# Reading a minibinder interface on a DUF3313 protein

Target, a DUF3313 domain-containing protein from Rhodobacterales: MLRYFFMLACLCIFTACERASELTKSPDPLGDFSLGYSVVVAPHPVAGPMSRPASDDEWIAAVKKALDQRFERYEGDKLYHIAVSVDGFMLAKPGIPVLLSPKSALILNATIWDDAAGVKLNDKPHQIAVIESLTTKTLIGSGLTMSRRAQLENLSRNAALSVERWMTSMMVEKRWFGGVSKSAER

Starting minibinder, 65 residues: MEEEPKKGAKITEEEFLKIKLADYFENRKDLADDPYDINDDDDDDDDLDQLRGFIEYWRKKFLAQ

Computed backbone of the complex, before any changes:
């Protein structure tokens, strides 16, 4: 009885749910950014040589989901819209020795729209390329095979992360979203 | 239900989609020529070399369209 009560009290003190909530709560704010629309297009995606197939609709859905999951966390005062074009992809076949085949990769470009101002923040589309993450490599020891859908989803999440890193850089360098120094003073 | 625009947005989602499509086609040459943002902090050199090789392949195919 006493051990049970003591163990229950220890679990409450650790507050594992609060740590998980803090990890999902957000990175540092992106100035005054909040997400309006996320739009994904795939006008003419180029599949790499010997790539596993993926439809335009699959890429549109996966990249949009990844963008929404990442950017809906921001609660800034102004609406900005994110548009992404899927330009190329390579989905490496599982279980085949990699001779000349690249790892799975995704090529895309991004455009950020300031809704209040009615203009693009970046003059030209920003080109981003992502590759299979190191997290995917650490799973090799437990299972060498990733499903085609898991590869597609992994690349889409990495793409959203890369878009976020670029936007953070532009906040610092070009004071997008009102810049960092004003947010930090408050 | 799912069609409701974002609260307070001045542009519609359809208008924004059209803007992105125009942006893509108007910048086709620059898309083929400009450098890519590649996150190399956590990746090894072999992975990055493979990605650069795919980007080069993609540029050739993209320009041939």
């Amino acid at each position: 009885m006493l051990r049970y009560f003591f163990m229950l009290a220890c679990l409450c003190i650790f507050t594992a749910c609060e740590r998980a909530s803090e990890l999902t709560k957000s990175p540092d704010p992106l100035g005054d950014f909040s997400l309006g629309y996320s739009v994904v297009v795939a006008p003419h995606p180029v599949a790499g040589p010997m790539s596993r197939p993926a439809s335009d609709d699959e890429w549109i859905a996966a990249v949009k989901k990844a963008l929404d999951q990442r950017f809906e966390r921001y609660e800034g005062d102004k609406l900005y819209h994110i548009a992404v074009s899927v330009d190329g992809f390579m989905l490496a076949k599982p279980g085949i020795p990699v001779l000349l085949s690249p790892k799975s990769a995704l090529i895309l470009n991004a455009t950020i729209w300031d809704d209040a101002a009615g203009v693009k923040l970046n003059d030209k589309p920003h080109q981003i390329a992502v590759i299979e993450s190191l997290t995917t490599k650490t799973l090799i020891g437990s299972g060498l095979t990733m499903s085609r859908r898991a590869q597609l989803e992994n690349l889409s999440r990495n793409a959203a992360l890369s878009v976020e890193r670029w936007m953070t850089s532009m906040m610092v360098e070009k004071r997008w979203f009102g810049g960092v120094s004003k947010s930090a003073e408050r | 239900m799912e069609e409701e625009p974002k609260k307070g947005a001045k542009i519609t989602e359809e208008e924004f989609l059209k803007i992105k499509l125009a942006d893509y086609f108007e910048n086709r040459k620059d898309l083929a020529d400009d450098p890519y943002d590649i996150n190399d902090d956590d990746d090894d050199d072999d992975d990055l070399d493979q990605l650069r090789g795919f980007i080069e392949y993609w540029r050739k195919k993209f320009l041939a369209q």

The site is mostly strands. The binder's first helix lies over target Val39, Ala83 and Trp113, its middle loop pairs with the strand bearing target Gln127 and Ala129, and its second helix covers target Val46, Met90 and Ile107. All structures and binding outcomes here are computed, not measured.

Substituted residues are always the binder's, and their contact partners the target's. Each variant bundles three substitutions, so explanations are inferences.

## 1. Positions 31, 37 and 47

Glutamine goes in place of Leu31, methionine in place of Asp37 and tyrosine in place of Asp47. Leu31 rests against target Asn109, Pro125 and Gln127, Asp37 pairs backbones with Gln127 and Ala129, and Asp47 salt-bridges Lys103 and Lys137.

Predicted binding is diminished, so the starting design stays. Tyr47 reaches target Lys103 and Ile131, but Gln31 and Met37 only graze the surface, and the pose shifts. Losing the strand pairing probably hurts.

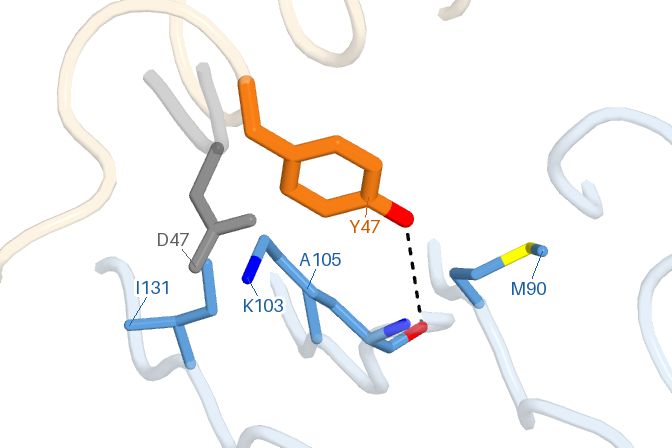
Tyrosine (orange) in place of Asp47 (gray), with the old binder overlaid on the new pose and target Met90, Lys103 and Ile131 in blue. Dashes in these pictures mark polar contacts in a single prediction; the text counts only contacts that most of the models share.

## 2. Positions 30, 34 and 63

This variant has glutamate in place of Asp30, leucine in place of Asp34 and arginine in place of Leu63. Asp30 touches target Lys124, Asp34 salt-bridges it, and Leu63 has no lasting contact.

I'd call this a predicted winner for binding, and all three substitutions carry forward. Glu30 takes over the salt bridge, while Leu34 lies against target Gln127 and keeps the backbone hydrogen bond there. The gain may come from adding packing without sacrificing the charge pair.

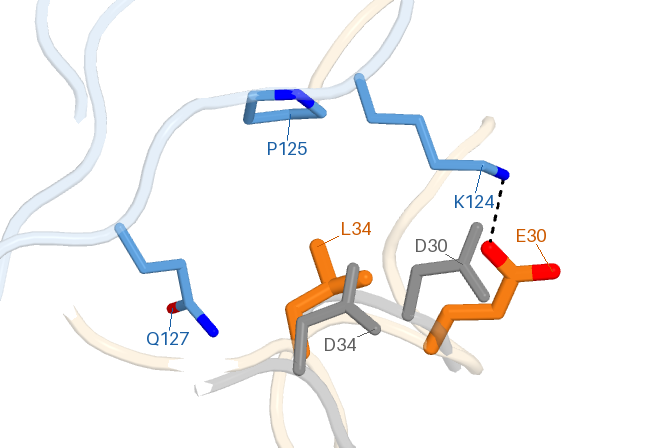
Leucine in place of Asp34 and glutamate in place of Asp30, beside target Lys124, Pro125 and Gln127.

## 3. Positions 19, 27 and 46

Here we have arginine in place of Ile19, phenylalanine in place of Asn27 and glutamate in place of Asp46. Ile19 touches target Trp113, Asn27 touches Pro125, and Asp46 has no stable partner.

If these go ahead, the best design so far should be roughly matched in predicted binding, so it stays. Arg19 still meets target Trp113 and Phe27 adds Lys124, but packing lost elsewhere may offset that.

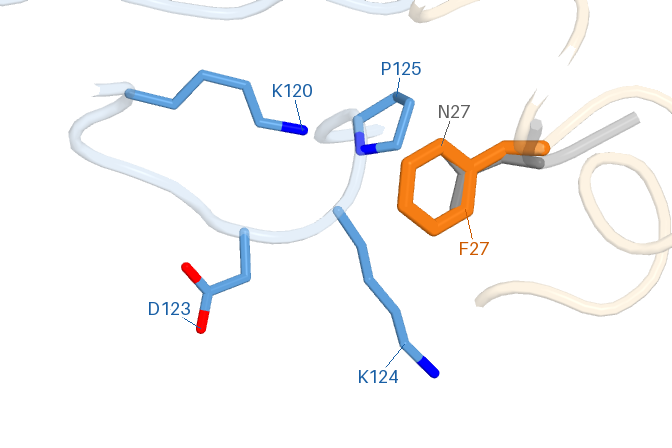
Phenylalanine in place of Asn27, near target Lys124 and Pro125.

## 4. Positions 13, 62 and 65

Take isoleucine in place of Glu13, methionine in place of Phe62 and lysine in place of Gln65. The originals contact target Tyr37, Asp87 and the His44 backbone, respectively.

Should the binder carry these, its predicted affinity falls, so they are dropped. Ile13 and Lys65 keep their partners, while Met62 only brushes the target. The pose shifts and binder Ala9 and Lys10 lose contacts, with no clear culprit.

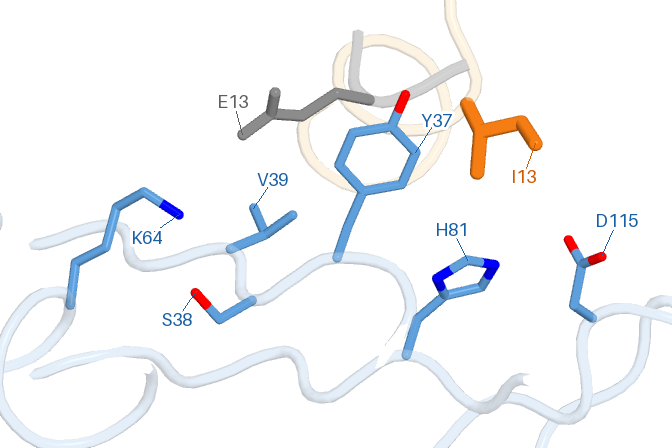
Isoleucine in place of Glu13, near target Tyr37, Val39 and Lys64.

## 5. Positions 20, 35 and 54

Tyrosine goes in place of Lys20, serine in place of Pro35 and leucine in place of Phe54. Lys20 hydrogen-bonds to target Asn109 and Thr111, Pro35 grazes Gln127, and Phe54 covers a patch including Phe89, Met90 and Ile107.

Modelled binding is diminished, and nothing is kept. Ser35 changes little, and Leu54 retains only target Met90. Tyr20 bonds to target Ser85 and Asn109, but both it and binder Asp23 lose their bonds to target Thr111, suggesting the ring disturbs a polar network.

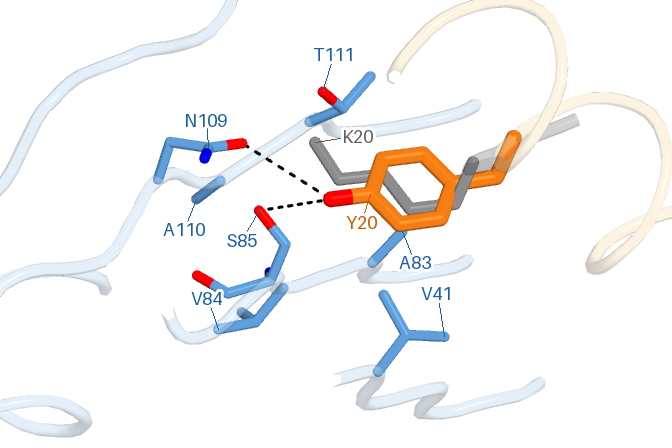
Tyrosine in place of Lys20, among target Val41, Ser85, Asn109 and Thr111.

## 6. Positions 19, 23 and 57

This variant puts arginine in place of Ile19, asparagine in place of Asp23 and glutamate in place of Tyr57. Ile19 touches target Trp113, Asp23 bonds to Thr111 and Lys120, and Tyr57 covers Gly48 and Pro49.

I'd call it a predicted loser for binding, and it is discarded. None of the new residues holds a contact. Since variant 3 tolerates Arg19, I suspect the lost Asp23 charge or Tyr57 ring.

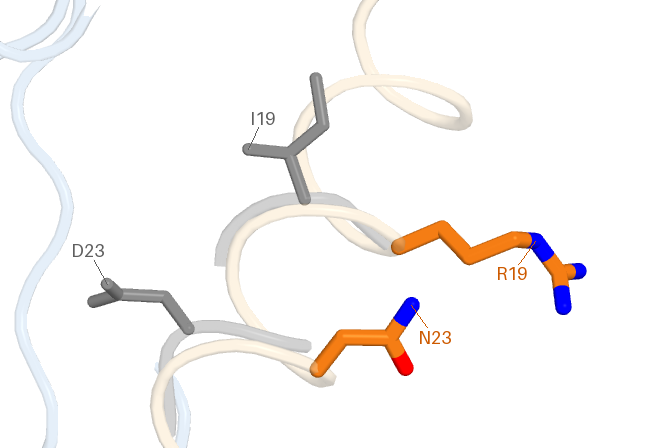
Asparagine in place of Asp23 and arginine in place of Ile19, with the old binder overlaid on the new pose and no target residue near enough to draw.

## 7. Positions 17, 23 and 30

Now take valine in place of Leu17, glutamate in place of Asp23 and alanine in place of Glu30. Leu17 touches target Val39, while Asp23 and Glu30 salt-bridge Lys120 and Lys124.

If these go ahead, the best design so far remains the better predicted binder by a wide margin. The variant cannot be placed reliably, so contacts offer no explanation. Disturbing both charge pairs at once is one possibility.

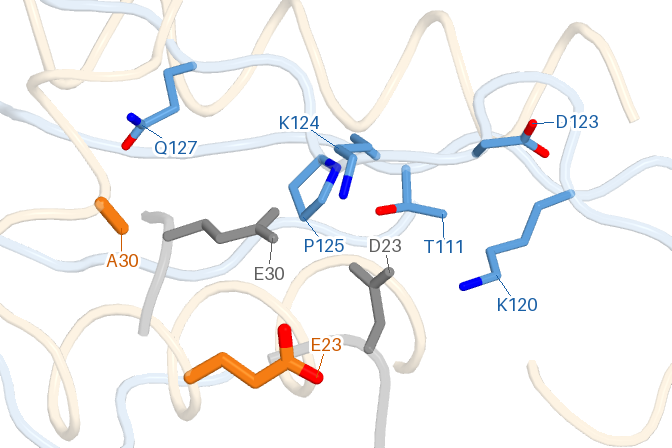
Glutamate in place of Asp23 and alanine in place of Glu30, overlaid on the earlier pose near target Lys120 and Lys124.

## 8. Positions 13, 34 and 54

Methionine goes in place of Glu13, glutamine in place of Leu34 and leucine in place of Phe54. The originals lie against target Tyr37, Gln127 and the Met90 patch, respectively.

Should the binder carry these, its computed affinity holds about steady, and they are not adopted. Gln34 keeps its backbone bond, Leu54 again reaches only target Met90, and Met13 adds target His81. New first-helix contacts in a shifted pose may compensate for the missing ring.

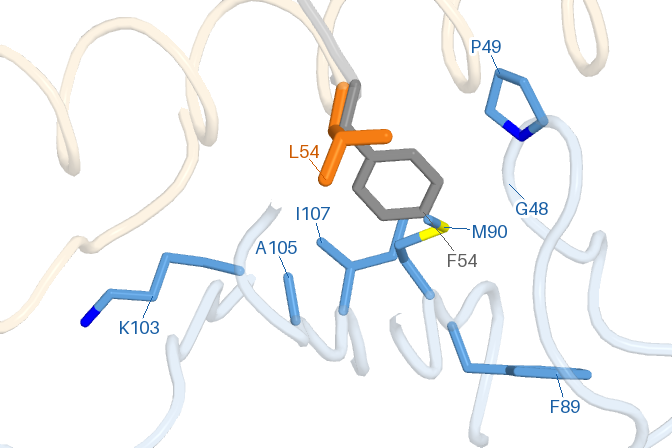
Leucine in place of Phe54, near target Phe89, Met90 and Ile107.

## 9. Positions 10, 17 and 36

Here we have serine in place of Lys10, tyrosine in place of Leu17 and valine in place of Tyr36. Lys10 contacts target Asp115 and Ala116, Leu17 touches Val39, and Tyr36 meets Ile107, Gln127 and Ala129.

Predicted binding is enhanced, and all three carry forward. Ser10 adds hydrogen bonds to target Asp115, Tyr17 spans Val39 and Val41, and binder Glu13 gains a salt bridge to target Lys64. A small hydroxyl suits a carboxylate and a broad ring suits exposed valines, plausibly outweighing Val36's lost contact with target Ile107.

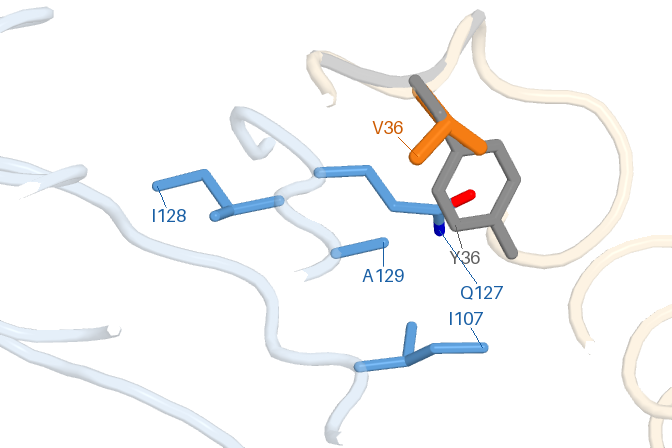
Valine in place of Tyr36, near target Ile107, Gln127 and Ala129.

## 10. Positions 16, 17 and 21

This variant has tyrosine in place of Phe16, arginine in place of Tyr17 and tyrosine in place of Leu21. Phe16 nestles among target Val39, His81, Ala83 and Trp113, Tyr17 covers Val39 and Val41, and Leu21 touches Val41.

I'd call it neutral for predicted binding, so nothing changes. Tyr16 adds hydrogen bonds to the target backbone and Tyr21 reaches target Pro43, but Arg17 loses Val41. The cost of stripping water from Tyr16's hydroxyl may cancel its new bonds.

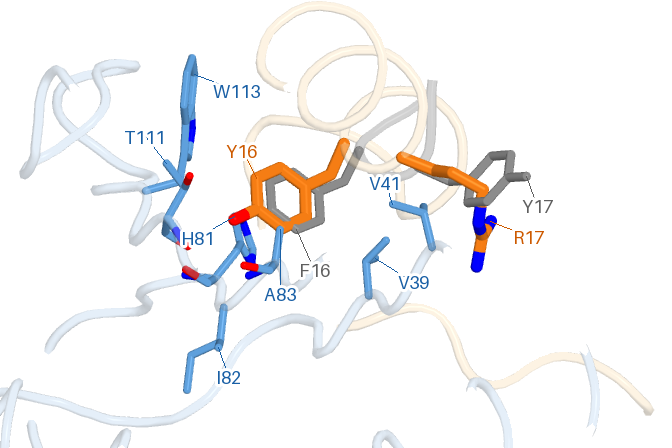
Tyrosine in place of Phe16 and arginine in place of Tyr17, near target Val39, His81 and Trp113.

## 11. Positions 13, 54 and 61

Take tyrosine in place of Glu13, leucine in place of Phe54 and alanine in place of Lys61. Glu13 engages target Tyr37 and Lys64, Phe54 covers the Met90 patch, and Lys61 touches Val46.

If these go ahead, the best design so far is about matched in modelled binding, and it stays. Tyr13 trades target Lys64 for Val39, Ala61 still reaches Val46, and Leu54 keeps only Met90. Phe54 apparently matters less than its footprint suggests.

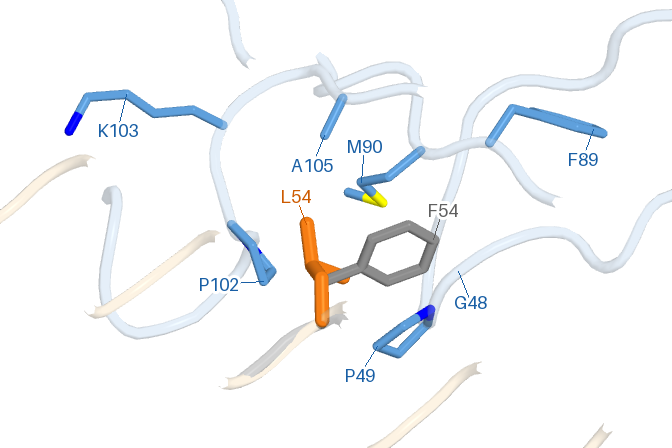
Leucine in place of Phe54, near target Gly48, Phe89 and Met90.

## 12. Positions 16, 20 and 65

Tryptophan goes in place of Phe16, serine in place of Lys20 and tyrosine in place of Gln65. Phe16 occupies the patch around target His81, Lys20 lies across Val39, Val41, Ala83 and Val84, and Gln65 bonds to the His44 backbone.

Should the binder carry these, its expected affinity holds roughly steady, and none is kept. Trp16 retains the patch and bonds to target Ile82's backbone, while Tyr65 leans on His44. The larger rings may make up for Ser20, which hardly reaches the surface.

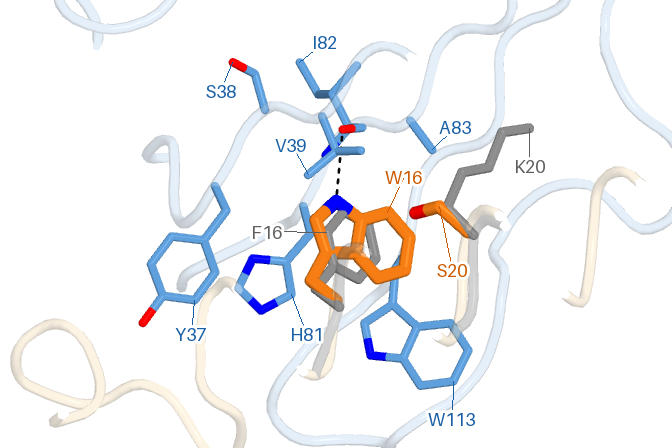
Tryptophan in place of Phe16 and serine in place of Lys20, near target Val39, Ile82 and Ala83.

## 13. Positions 13, 34 and 39

This variant puts leucine in place of Glu13, glutamate in place of Leu34 and proline in place of Asn39. Glu13 contacts target Tyr37 and Lys64, Leu34 touches Pro125 and Gln127, and Asn39 meets Arg165.

Predicted binding is about preserved, and the best design so far stands. Leu13 loses target Lys64 and Pro39 leaves Arg165, but Glu34 salt-bridges Lys124. One charge pair may be replacing another.

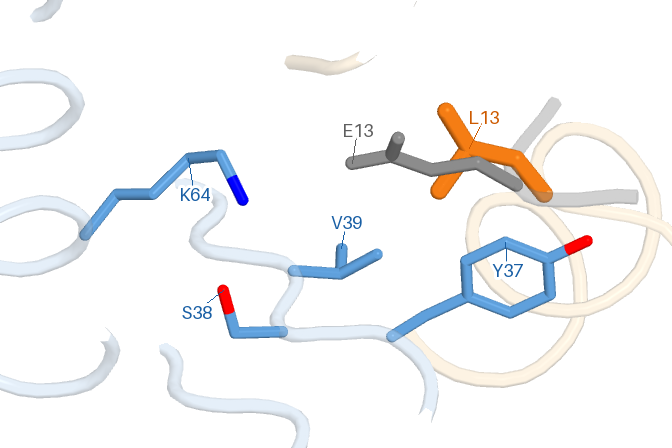
Leucine in place of Glu13, near target Tyr37 and Lys64.

## 14. Positions 16, 21 and 65

Here we have leucine in place of Phe16, lysine in place of Leu21 and leucine in place of Gln65. The originals contact the target's His81 patch, Val41 and the His44 backbone, respectively.

I'd call this a loser for modelled binding, so it is dropped. Leu16 no longer reaches target Tyr37, Ile82 or Ala83, and Lys21 and Leu65 merely skim the surface. Thinner hydrophobic packing under the first helix is a likely cause.

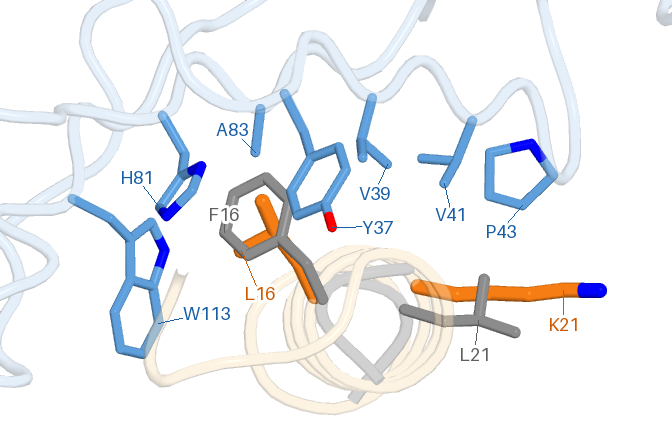
Leucine in place of Phe16 and lysine in place of Leu21, near target Val41, His81 and Trp113.

## 15. Positions 24, 27 and 38

Glycine goes in place of Tyr24, serine in place of Asn27 and valine in place of Ile38. Tyr24 rests on target Pro43 and Ser85, Asn27 touches Pro125, and Ile38 grazes Ala129.

If these go ahead, the best design so far is still the better predicted binder, so it stays. Val38 changes little, but Gly24 and Ser27 lose touch with the target. Besides removing a ring, glycine may loosen the helix.

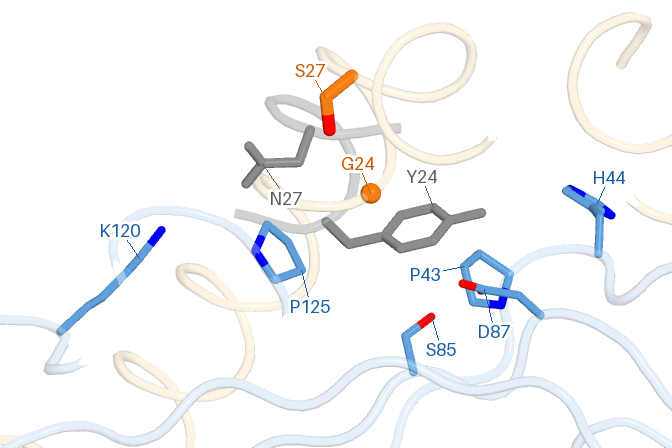
Glycine in place of Tyr24 and serine in place of Asn27, near target Pro43, Ser85 and Pro125.

## 16. Positions 21, 37 and 50

Take aspartate in place of Leu21, leucine in place of Asp37 and leucine in place of Gln50. Leu21 touches target Val41, Asp37 hydrogen-bonds to His126 alongside its strand pairing, and Gln50 meets Pro102.

Should the binder carry these, its predicted affinity falls, and they are rejected. Leu50 keeps its contact, and Leu37 keeps the pairing but loses the bond to target His126. Asp21 loses target Val41, probably because a short, charged side chain suits that nonpolar spot poorly.

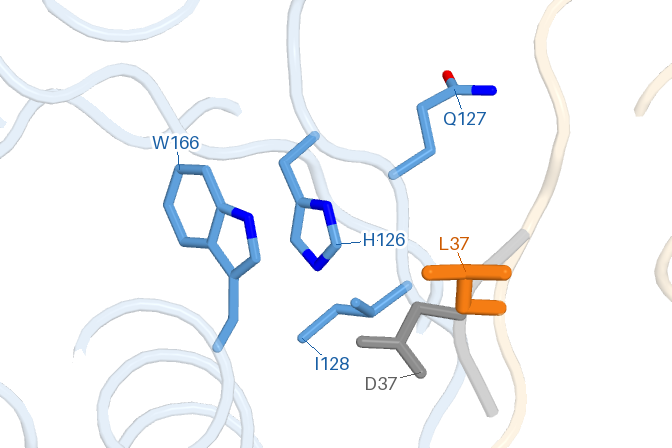
Leucine in place of Asp37, near target His126, Gln127 and Ile128.

## The resulting design

The overall best is variant 9: MEEEPKKGASITEEEFYKIKLADYFENRKELADLPVDINDDDDDDDDLDQLRGFIEYWRKKFRAQ

It carries Ser10, Tyr17, Glu30, Leu34, Val36 and Arg63, and is predicted to bind far better than the start, with a confidently modelled interface.

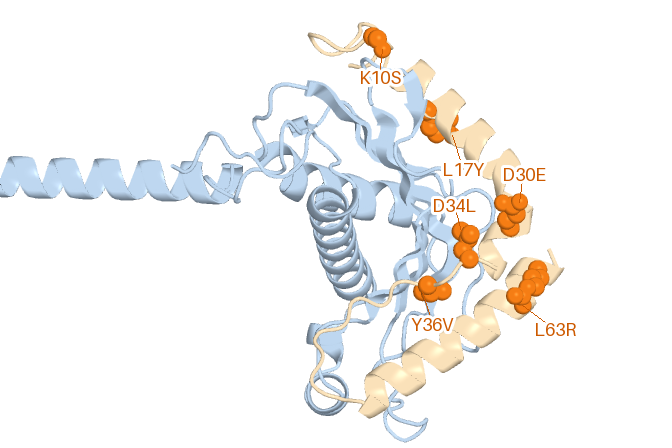
The whole complex, target pale blue and binder pale orange, with side chains that differ from the start as orange spheres.

## What this target wants

Along the binder's first helix, the predictions favor broad nonpolar coverage: an aromatic at 16, leucine or tyrosine at 21, and tyrosine at 24. They also favor Asp23 and Glu30 facing target Lys120 and Lys124, and Ser10 beside target Asp115. In the middle loop, they favor Leu31 against target Pro125, and Asp37 pairing with the target strand while bonding to its His126.

On the binder's second helix, Phe54, Tyr57 and Trp58 supply much of the packing, though leucine at 54 can be tolerated and Trp58 is never varied. Binder positions 13 and 34 accept several chemistries.

Although no substitution is tested alone, the predictions argue against shrinking binder residues 16 or 24, putting a charge at 21, or replacing Asp23 or Asp37.